# Changing a minibinder against a Pahexavirus tail assembly chaperone

The target was a tail assembly chaperone from Pahexavirus.

Target sequence: MTDNTDDDRFTVTLKYGGDYAAPWTVIRGDTADQVKKAIIDLLGGLKDETVSKDWDLATLIASAAILLQDRYDKAAKDYVNKIANQENDIIIDRINKATSKAQLADLLKQYKKIITSNSDVSEVFRTKRNSLTR

Starting binder: SLRRLRVMYEPMRDIYEPIAANLPDLKVRVEFEARLIPGDDDDDDLIELTMTLRFDDGIEYTMVARAPADAN

Co-folded model of the target and the binder:
């Protein structure tokens, strides 16, 4: 019986909400006070303005879970947007290199969703199509 | 897929970097583990990514996220 569950390790689990694919964070420490301090340090590192060291552990846990959920959702959205922007830049480059309306029609067929739903790409497409005589 | 792992990894790092930066007196080790969680068939498989931050004072922060494995 060498399971670590009896090593005096204190564990807190912070769930980032109940939604599909929601992540969680586990905090481990040697004492309950150390885990409480780790939660306070987490809140301070993410620059939460409402942190109080006088809050009980349950309140600190709830505050940390809310902040983590917000920061994870923002970071995930930012990264998805970064990848989408890189793809949009490639499409814009291909539009700007087109030399005929037929080539633009092929690009519209290939990238229909992006060209019709993204305002920056749509504007580049329309401008390029209006600039071509053939 | 590799793109799926990146989408999971980058938000985890963005959360952990400020925490580590706010504790500059402590050395930190970062560990990763990715594993496949089999479903009833291949379409139900999940990737689980685990990122652990281990500080010299014994504190550990472990973030776990799961996403469909077959998203490519």
């Amino acid at each position: 019986m060498t399971d670590n569950t009896d090593d005096d390790r204190f564990t807190v689990t912070l769930k980032y909400g109940g939604d599909y694919a929601a992540p969680w964070t586990v905090i481990r420490g040697d004492t309950a006070d150390q885990v409480k301090k780790a939660i306070i340090d987490l809140l301070g590192g993410l620059k939460d303005e409402t942190v109080s060291k006088d809050w009980d552990l349950a309140t600190l846990i709830a505050s940390a879970a809310i902040l983590l959920q917000d920061r994870y959702d923002k970071a995930a959205k930012d990264y998805v947007n970064k990848i989408a922007n890189q793809e949009n830049d490639i499409i814009i480059d291909r539009i700007n290199k087109a030399t005929s309306k037929a080539q633009l029609a092929d690009l519209l067929k290939q990238y229909k969703k992006i060209i019709t739903s993204n305002s920056d790409v749509s504007e580049v497409f329309r401008t390029k199509r209006n600039s071509l005589t053939r | 897929s590799l793109r799926r792992l990146r989408v999971m990894y980058e938000p985890m790092r963005d959360i952990y970097e400020p925490i580590a930066a706010n504790l500059p007196d402590l050395k930190v080790r970062v560990e990763f583990e990715a594993r496949l969680i089999p479903g009833d068939d291949d379409d139900d498989d999940l990737i689980e990514l685990t990122m652990t931050l281990r500080f010299d004072d014994g504190i550990e922060y472990t973030m776990v996220a799961r996403a469909p494995a077959d998203a490519n």

All structures and outcomes here were computed, not measured in the laboratory.

## Design 1: L23N and V64K

The binder's loop residue L23 rested against target D41, while V64, in its third strand, packed against target W24 and paired with its backbone. Following L23N and V64K, predicted affinity decreased relative to the incumbent, the best design so far, which was then the starting binder.

N23 hydrogen-bonded to target K37 and D41, and K64 kept both interactions with W24. Elsewhere, contacts shifted, and binder Y61 left target L42. The new hydrogen bonds may not have repaid the loss of two hydrophobic side chains.

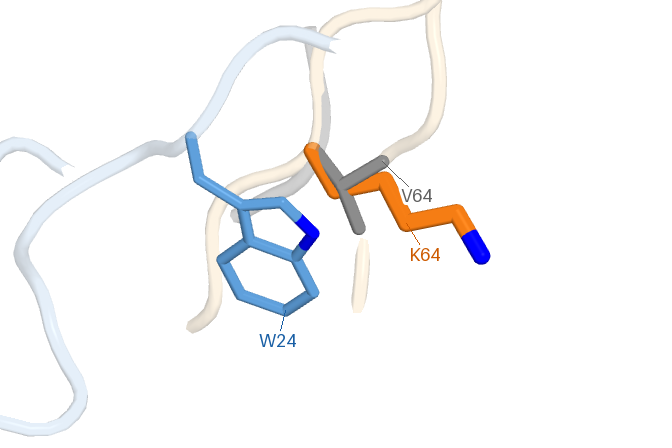
V64K beside target W24, with the old side chain in gray, the new one in orange and the target in blue. In every panel, a dashed line is a polar contact in that particular model; some don't hold up in repeat predictions, and the text doesn't count them.

## Design 2: G58Y

G58, in the binder's third strand, made a backbone hydrogen bond to target R9. The binding outlook for G58Y was computed to be negative.

The tyrosine lay against target Q34, but the bond to R9 disappeared, as did one from binder D57 to Q34. Glycine's flexibility may have helped the backbone make both.

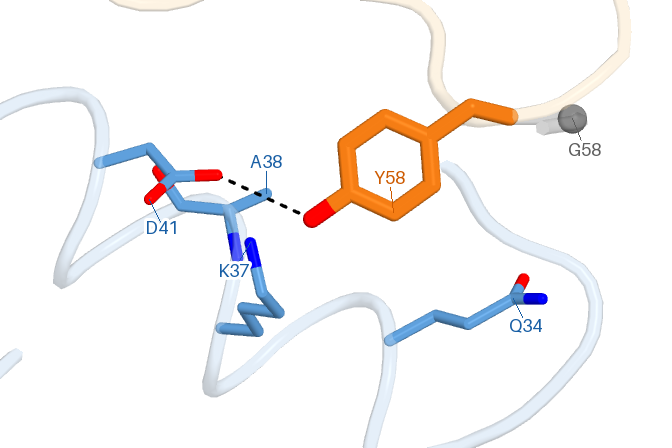
G58Y with target Q34, K37, A38 and D41.

## Design 3: I59A

The next strand residue, binder I59, packed against Q34 and A38 on a target helix. Carrying I59A, the binder was predicted to bind worse than the incumbent.

Alanine only grazed target R28 and Q34, and was probably too short to fill the space.

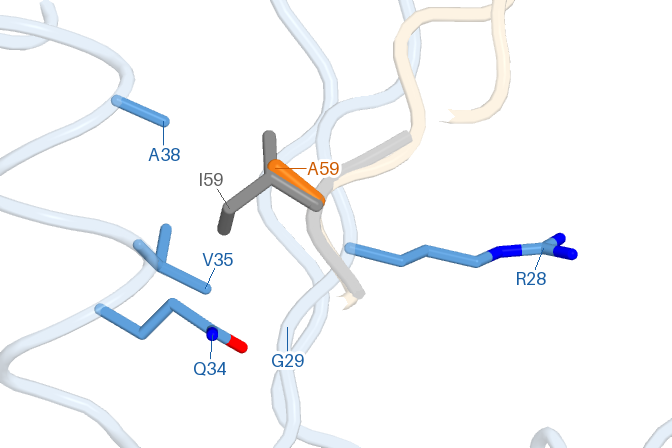
I59A with target R28, Q34 and A38.

## Design 4: I19V

I19, on the binder's first helix, touched target L42 and L46. After I19V, modelled affinity stayed about level with the incumbent's.

Valine kept both contacts and added target G45, while binder Y16 gained a hydrogen bond to target T25. A smaller hydrophobic residue seemed adequate, but the change was not kept.

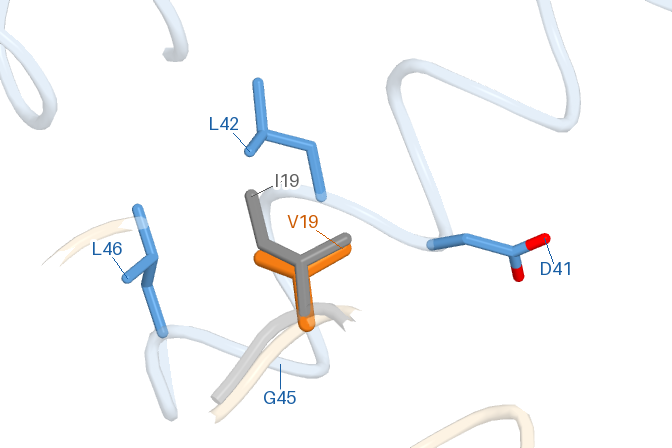
I19V with target L42, G45 and L46.

## Design 5: R6K and Y61F

Binder R6, on the first helix, leaned on target Y79. Y61, in the third strand, packed against target I27, A38 and L42 and hydrogen-bonded to the A38 backbone. With R6K and Y61F, the predicted outlook for binding was strongly negative.

Both replacements preserved the packing, but phenylalanine had no hydroxyl to offer A38. That lost bond was the likeliest cause, although R6K could have contributed.

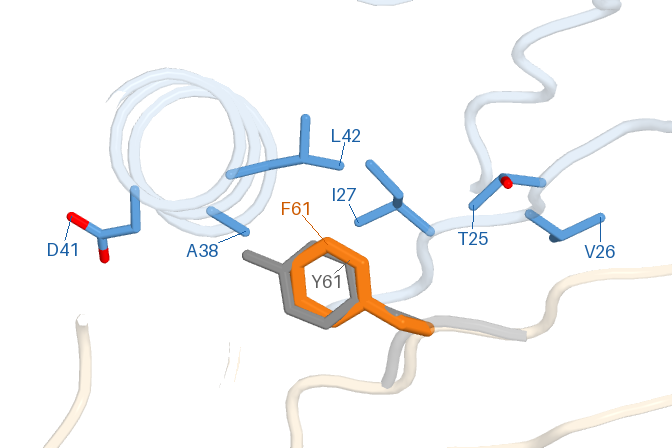
Y61F with target I27, A38 and L42.

## Design 6: I59W

I59W put tryptophan where the binder's isoleucine met target Q34 and A38. This binder was expected to bind far worse than the incumbent.

It could not be placed on the target with confidence, so its contacts were unknown. The large indole ring may simply not have fit.

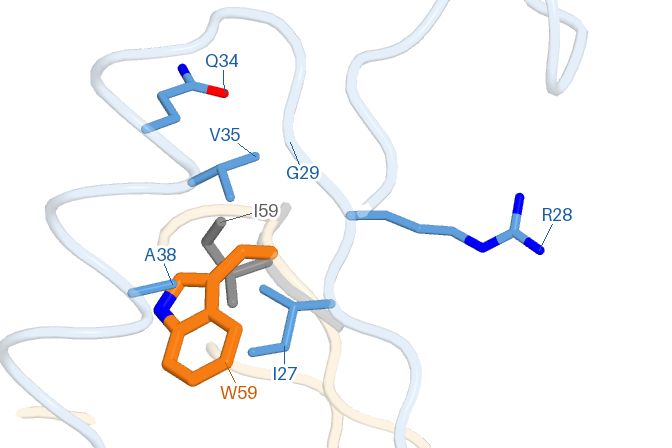
I59W with target I27, Q34, V35 and A38.

## Design 7: I19L and D57N

Binder I19 sat against target L42 and L46, and loop residue D57 made a backbone hydrogen bond to target Q34. Following I19L and D57N, predicted affinity increased, and this design became the incumbent.

L19 packed against target D41 and L42, while N57 only brushed Q34. Binder I15 traded target R71 for L68, and binder P18 reached target G45. Leucine's different branching may have seated the helix better, though neither change was tested alone.

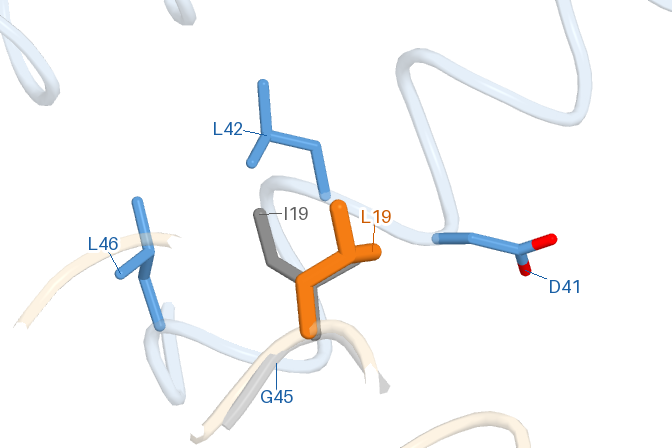
I19L with target D41, L42, G45 and L46.

## Design 8: P18A

P18, within the binder's first helix, now touched target G45. The computed binding outlook for P18A was positive, and the change was carried forward.

Alanine itself made little contact, but binder D14 gained a salt bridge to target R71, I15 regained that arginine, and N22 reached target G44. Binder L19 lost target D41. Proline disrupts helical hydrogen bonding, so removing it plausibly let its neighbors settle closer to the target.

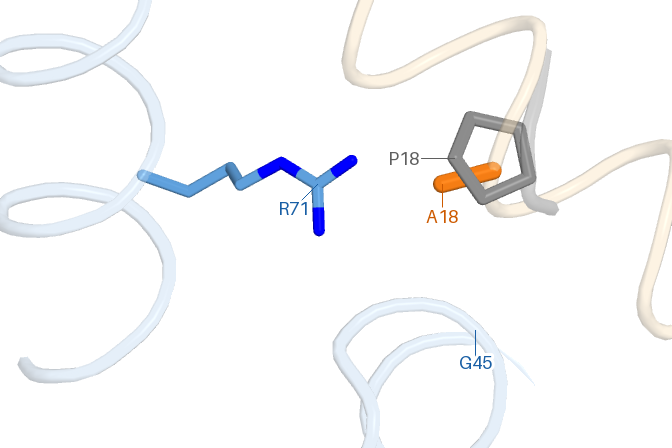
P18A with target G45 and R71.

## Design 9: I59T, E60Q and T62W

Along the binder's third strand, I59 touched target Q34 and A38, E60 held target R28 through backbone pairing, packing and a salt bridge, and T62 paired with target V26. Carrying I59T, E60Q and T62W, the binder was predicted to bind far worse than the incumbent.

Backbone pairing survived, and W62 lay across V26 and R28. However, T59 lost Q34, and Q60 replaced the salt bridge with a hydrogen bond. Added polarity at 59 or lost charge at 60 could have been responsible, but the effects could not be separated.

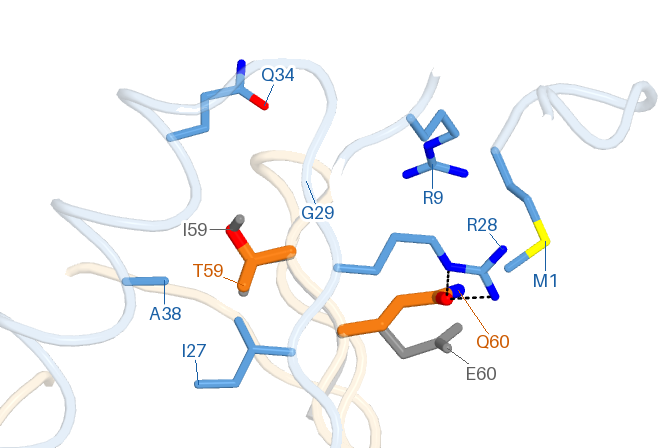
I59T and E60Q with target R9, R28, Q34 and A38.

## Design 10: L23F

L23F altered the binder loop residue that rested on target D41. Modelled affinity fell sharply from the incumbent's.

Phenylalanine still touched D41, and binder N22 lost target G44. The ring may have crowded the end of the helix, but the contacts did not explain so large a drop.

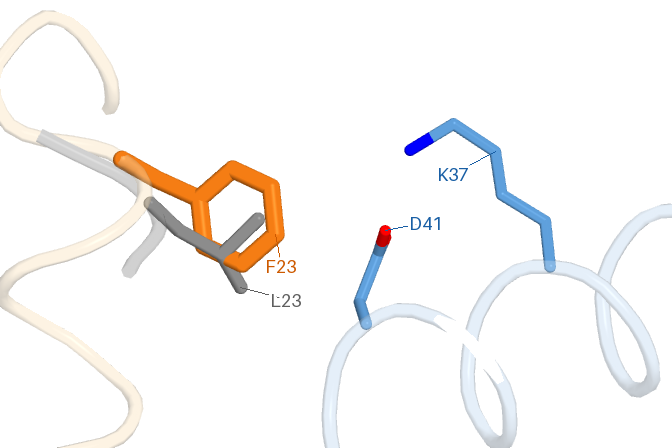
L23F with target K37 and D41.

## Design 11: M8D and D14S

On the binder's first helix, M8 scarcely reached target Y72, while D14 formed a salt bridge with target R71 and touched A75. For M8D with D14S, the predicted binding outlook was negative.

D8 hydrogen-bonded to Y72, but S14 kept only a glancing contact with R71. Losing the salt bridge, or drawing a new carboxylate partly out of water, may have outweighed the gain.

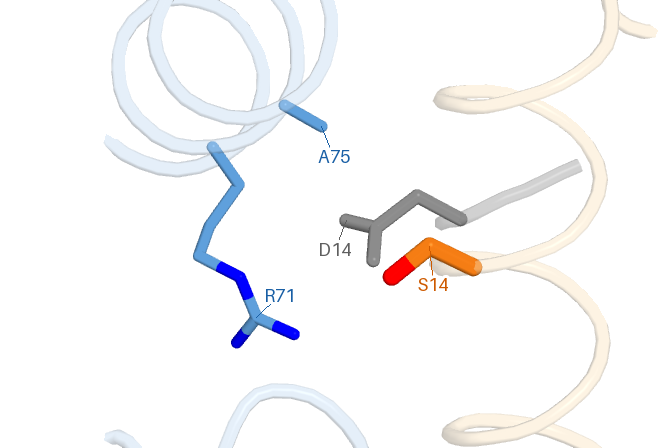
D14S with target R71 and A75.

## Design 12: R3S

R3, near the start of the same binder helix, formed a salt bridge with target E87. With R3S, the binder was expected to bind less well than the incumbent.

Serine lost that bridge and only skimmed target Y79. Binder R6 also left Y79, and D14 left target R71 and A75, suggesting that the arginine had helped position the helix.

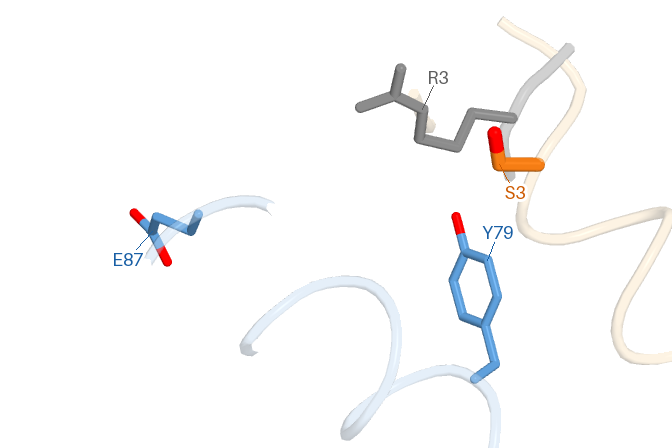
R3S with target Y79 and E87.

## Design 13: L19T, N22Q and Y61F

Binder L19 touched target L42, and N22 lay over target G44 and G45 while hydrogen-bonding to the D41 backbone. Binder Y61 packed against target I27 and A38 and bonded to the A38 backbone. After L19T, N22Q and Y61F, computed affinity dropped far below the incumbent's.

All three replacements kept their packing, but both hydrogen bonds vanished. As in design 5, this pointed toward the tyrosine hydroxyl without isolating it.

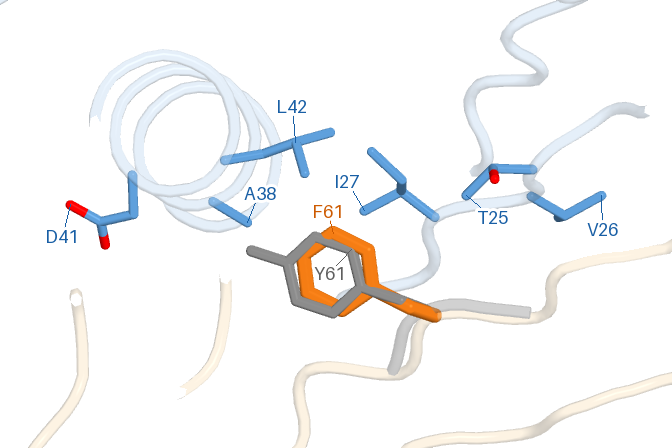
Y61F with target I27, A38, D41 and L42.

## Design 14: I59V

I59V removed one carbon from the binder side chain facing target Q34 and A38. Its modelled binding outlook was roughly neutral, and the incumbent stayed.

Valine kept Q34 but lost A38. Taken with the earlier variants, this suggested a preference for a medium-sized, branched hydrophobic residue.

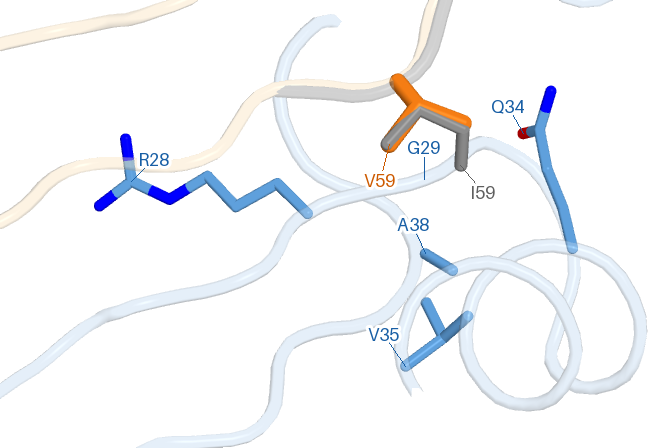
I59V with target Q34, V35 and A38.

## Design 15: P11A, M12F and I47Y

On the binder's first helix, P11 touched target Y72, A75 and A76, and M12 just reached Y72. I47, in its second strand, had no consistent target contact. Carrying P11A, M12F and I47Y, the binder was predicted to bind better than the incumbent, and all three changes were kept.

A11 retained Y72 and A76, F12 nestled among target Y16, P23 and Y72, and Y47 still made no lasting contact. Binder V7, L19 and Y61 gained packing, although R3 lost its salt bridge. Filling an aromatic patch and removing another helical proline were both plausible reasons, with neither tested separately.

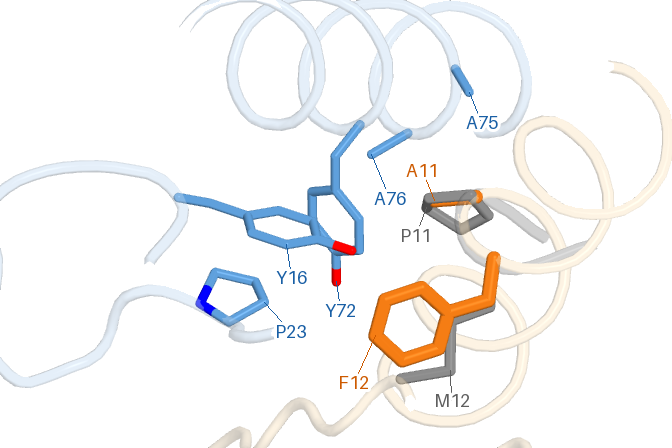
P11A and M12F with target Y16, P23, Y72, A75 and A76.

## Design 16: E10Y

Binder E10, on the first helix, lay against target Y79. Following E10Y, predicted affinity was about maintained, and the incumbent remained.

Tyrosine touched the same residue, so an aromatic ring apparently added little to what glutamate already offered.

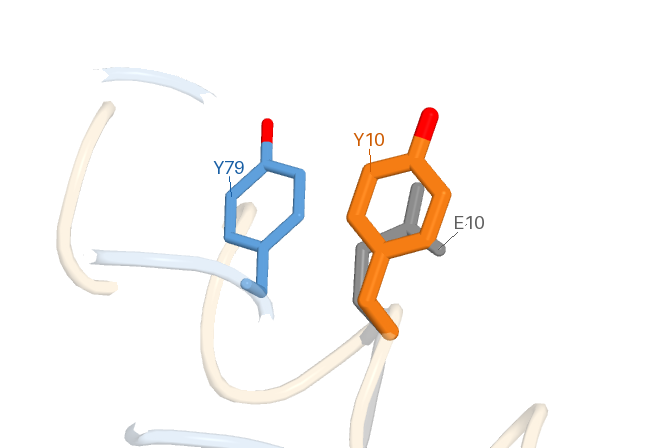
E10Y with target Y79.

## Design 17: E10K and L19Y

Binder E10 touched target Y79, and farther along the helix L19 touched target D41 and L42. The expected binding outlook for E10K with L19Y was negative.

Both new residues kept those partners, and binder R3 regained target E87, but binder Y61 lost its packing against target A38 and L42. The bulky Y19 may have displaced it, although the charge reversal at 10 could also have mattered.

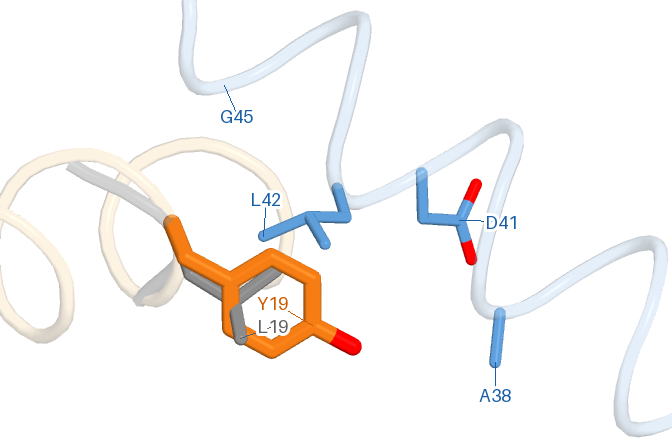
L19Y with target A38, D41, L42 and G45.

## Design 18: Y61L and T62F

Binder Y61 now contacted target T25, I27, A38 and L42 and still hydrogen-bonded to A38, while T62 paired with the backbone of target V26. With Y61L and T62F, the binder was modelled as binding worse than the incumbent.

L61 lost both interactions with A38, and F62 added packing against target V26 and R28. Binder E60 also gained a salt bridge to target R9. These gains may have offset only part of the cost of losing tyrosine.

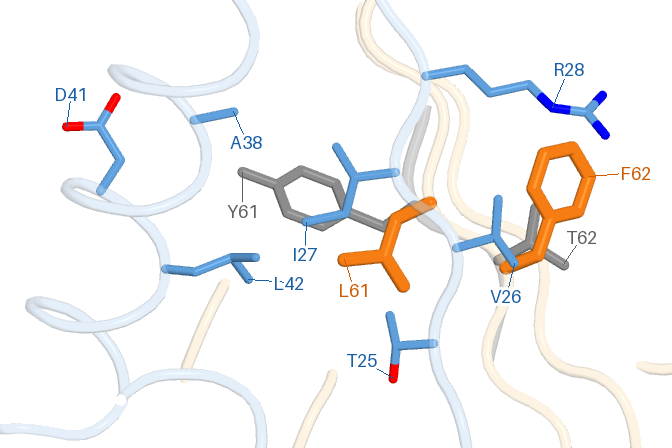
Y61L and T62F with target T25, V26, I27, R28, A38 and L42.

## Design 19: I15R

I15, on the binder's first helix, sat among target L68, R71 and Y72. After I15R, predicted affinity decreased greatly relative to the incumbent.

Arginine turned to target L42, touching it and hydrogen-bonding to its backbone, but lay near the positive charge of R71. Binder A11 lost target A76, and F12 lost target Y16 and Y72. Repulsion and lost hydrophobic packing probably unsettled the helix.

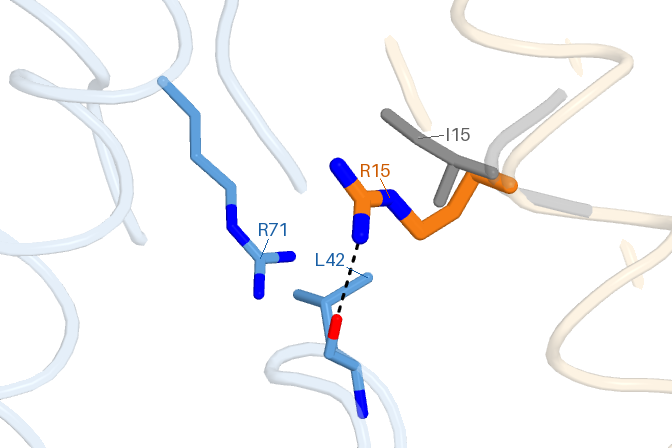
I15R with target L42 and R71, the old binder overlaid on the new pose.

## The final design

The best binder was design 15, which carried P11A, M12F, P18A, I19L, I47Y and D57N. It was predicted to bind far better than the start, with a confidently modelled interface.

Final binder: SLRRLRVMYEAFRDIYEALAANLPDLKVRVEFEARLIPGDDDDDDLYELTMTLRFDNGIEYTMVARAPADAN

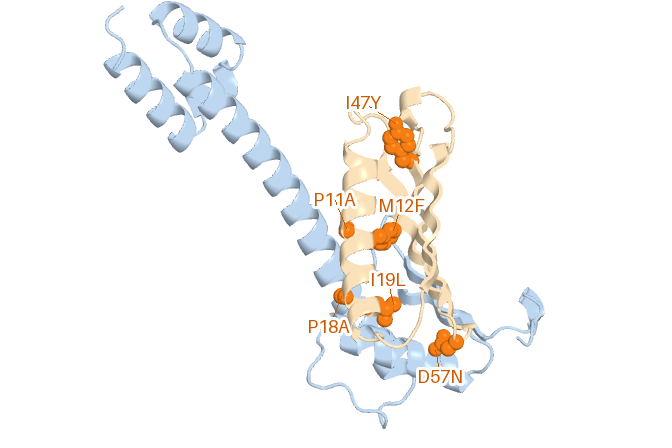
The final complex, with the target in pale blue, the binder in pale orange and side chains that differ from the start as orange spheres.

## What this target wants from a binder

The predictions favored a binder that combined a strand with a helix. In the strand, binder E60, T62 and V64 paired with the backbones of target R28, V26 and W24. The preferred side chains nearby were glycine at binder position 58, isoleucine or valine at 59, and tyrosine at 61, whose hydroxyl could reach the backbone of target A38. Every design lacking that tyrosine fared worse, though each also carried other changes.

On the binder helix, the predictions favored hydrophobic residues: F12 against target Y16, P23 and Y72, I15 against target L68, R71 and Y72, and a medium aliphatic residue at 19 against target L42. Alanine was preferred to proline at 18, and possibly at 11, although the evidence for A11, F12 and L19 came from combined changes. Binder D14 and N22 added polar contacts with target R71 and D41, while position 10 accepted glutamate or tyrosine.

The changes to avoid, by these predictions, were arginine at binder position 15, phenylalanine at 23, tyrosine at 58, very small or very large residues at 59, and serine in place of R3. New contacts often failed to compensate when a change disturbed the packing or hydrogen bonds already in place.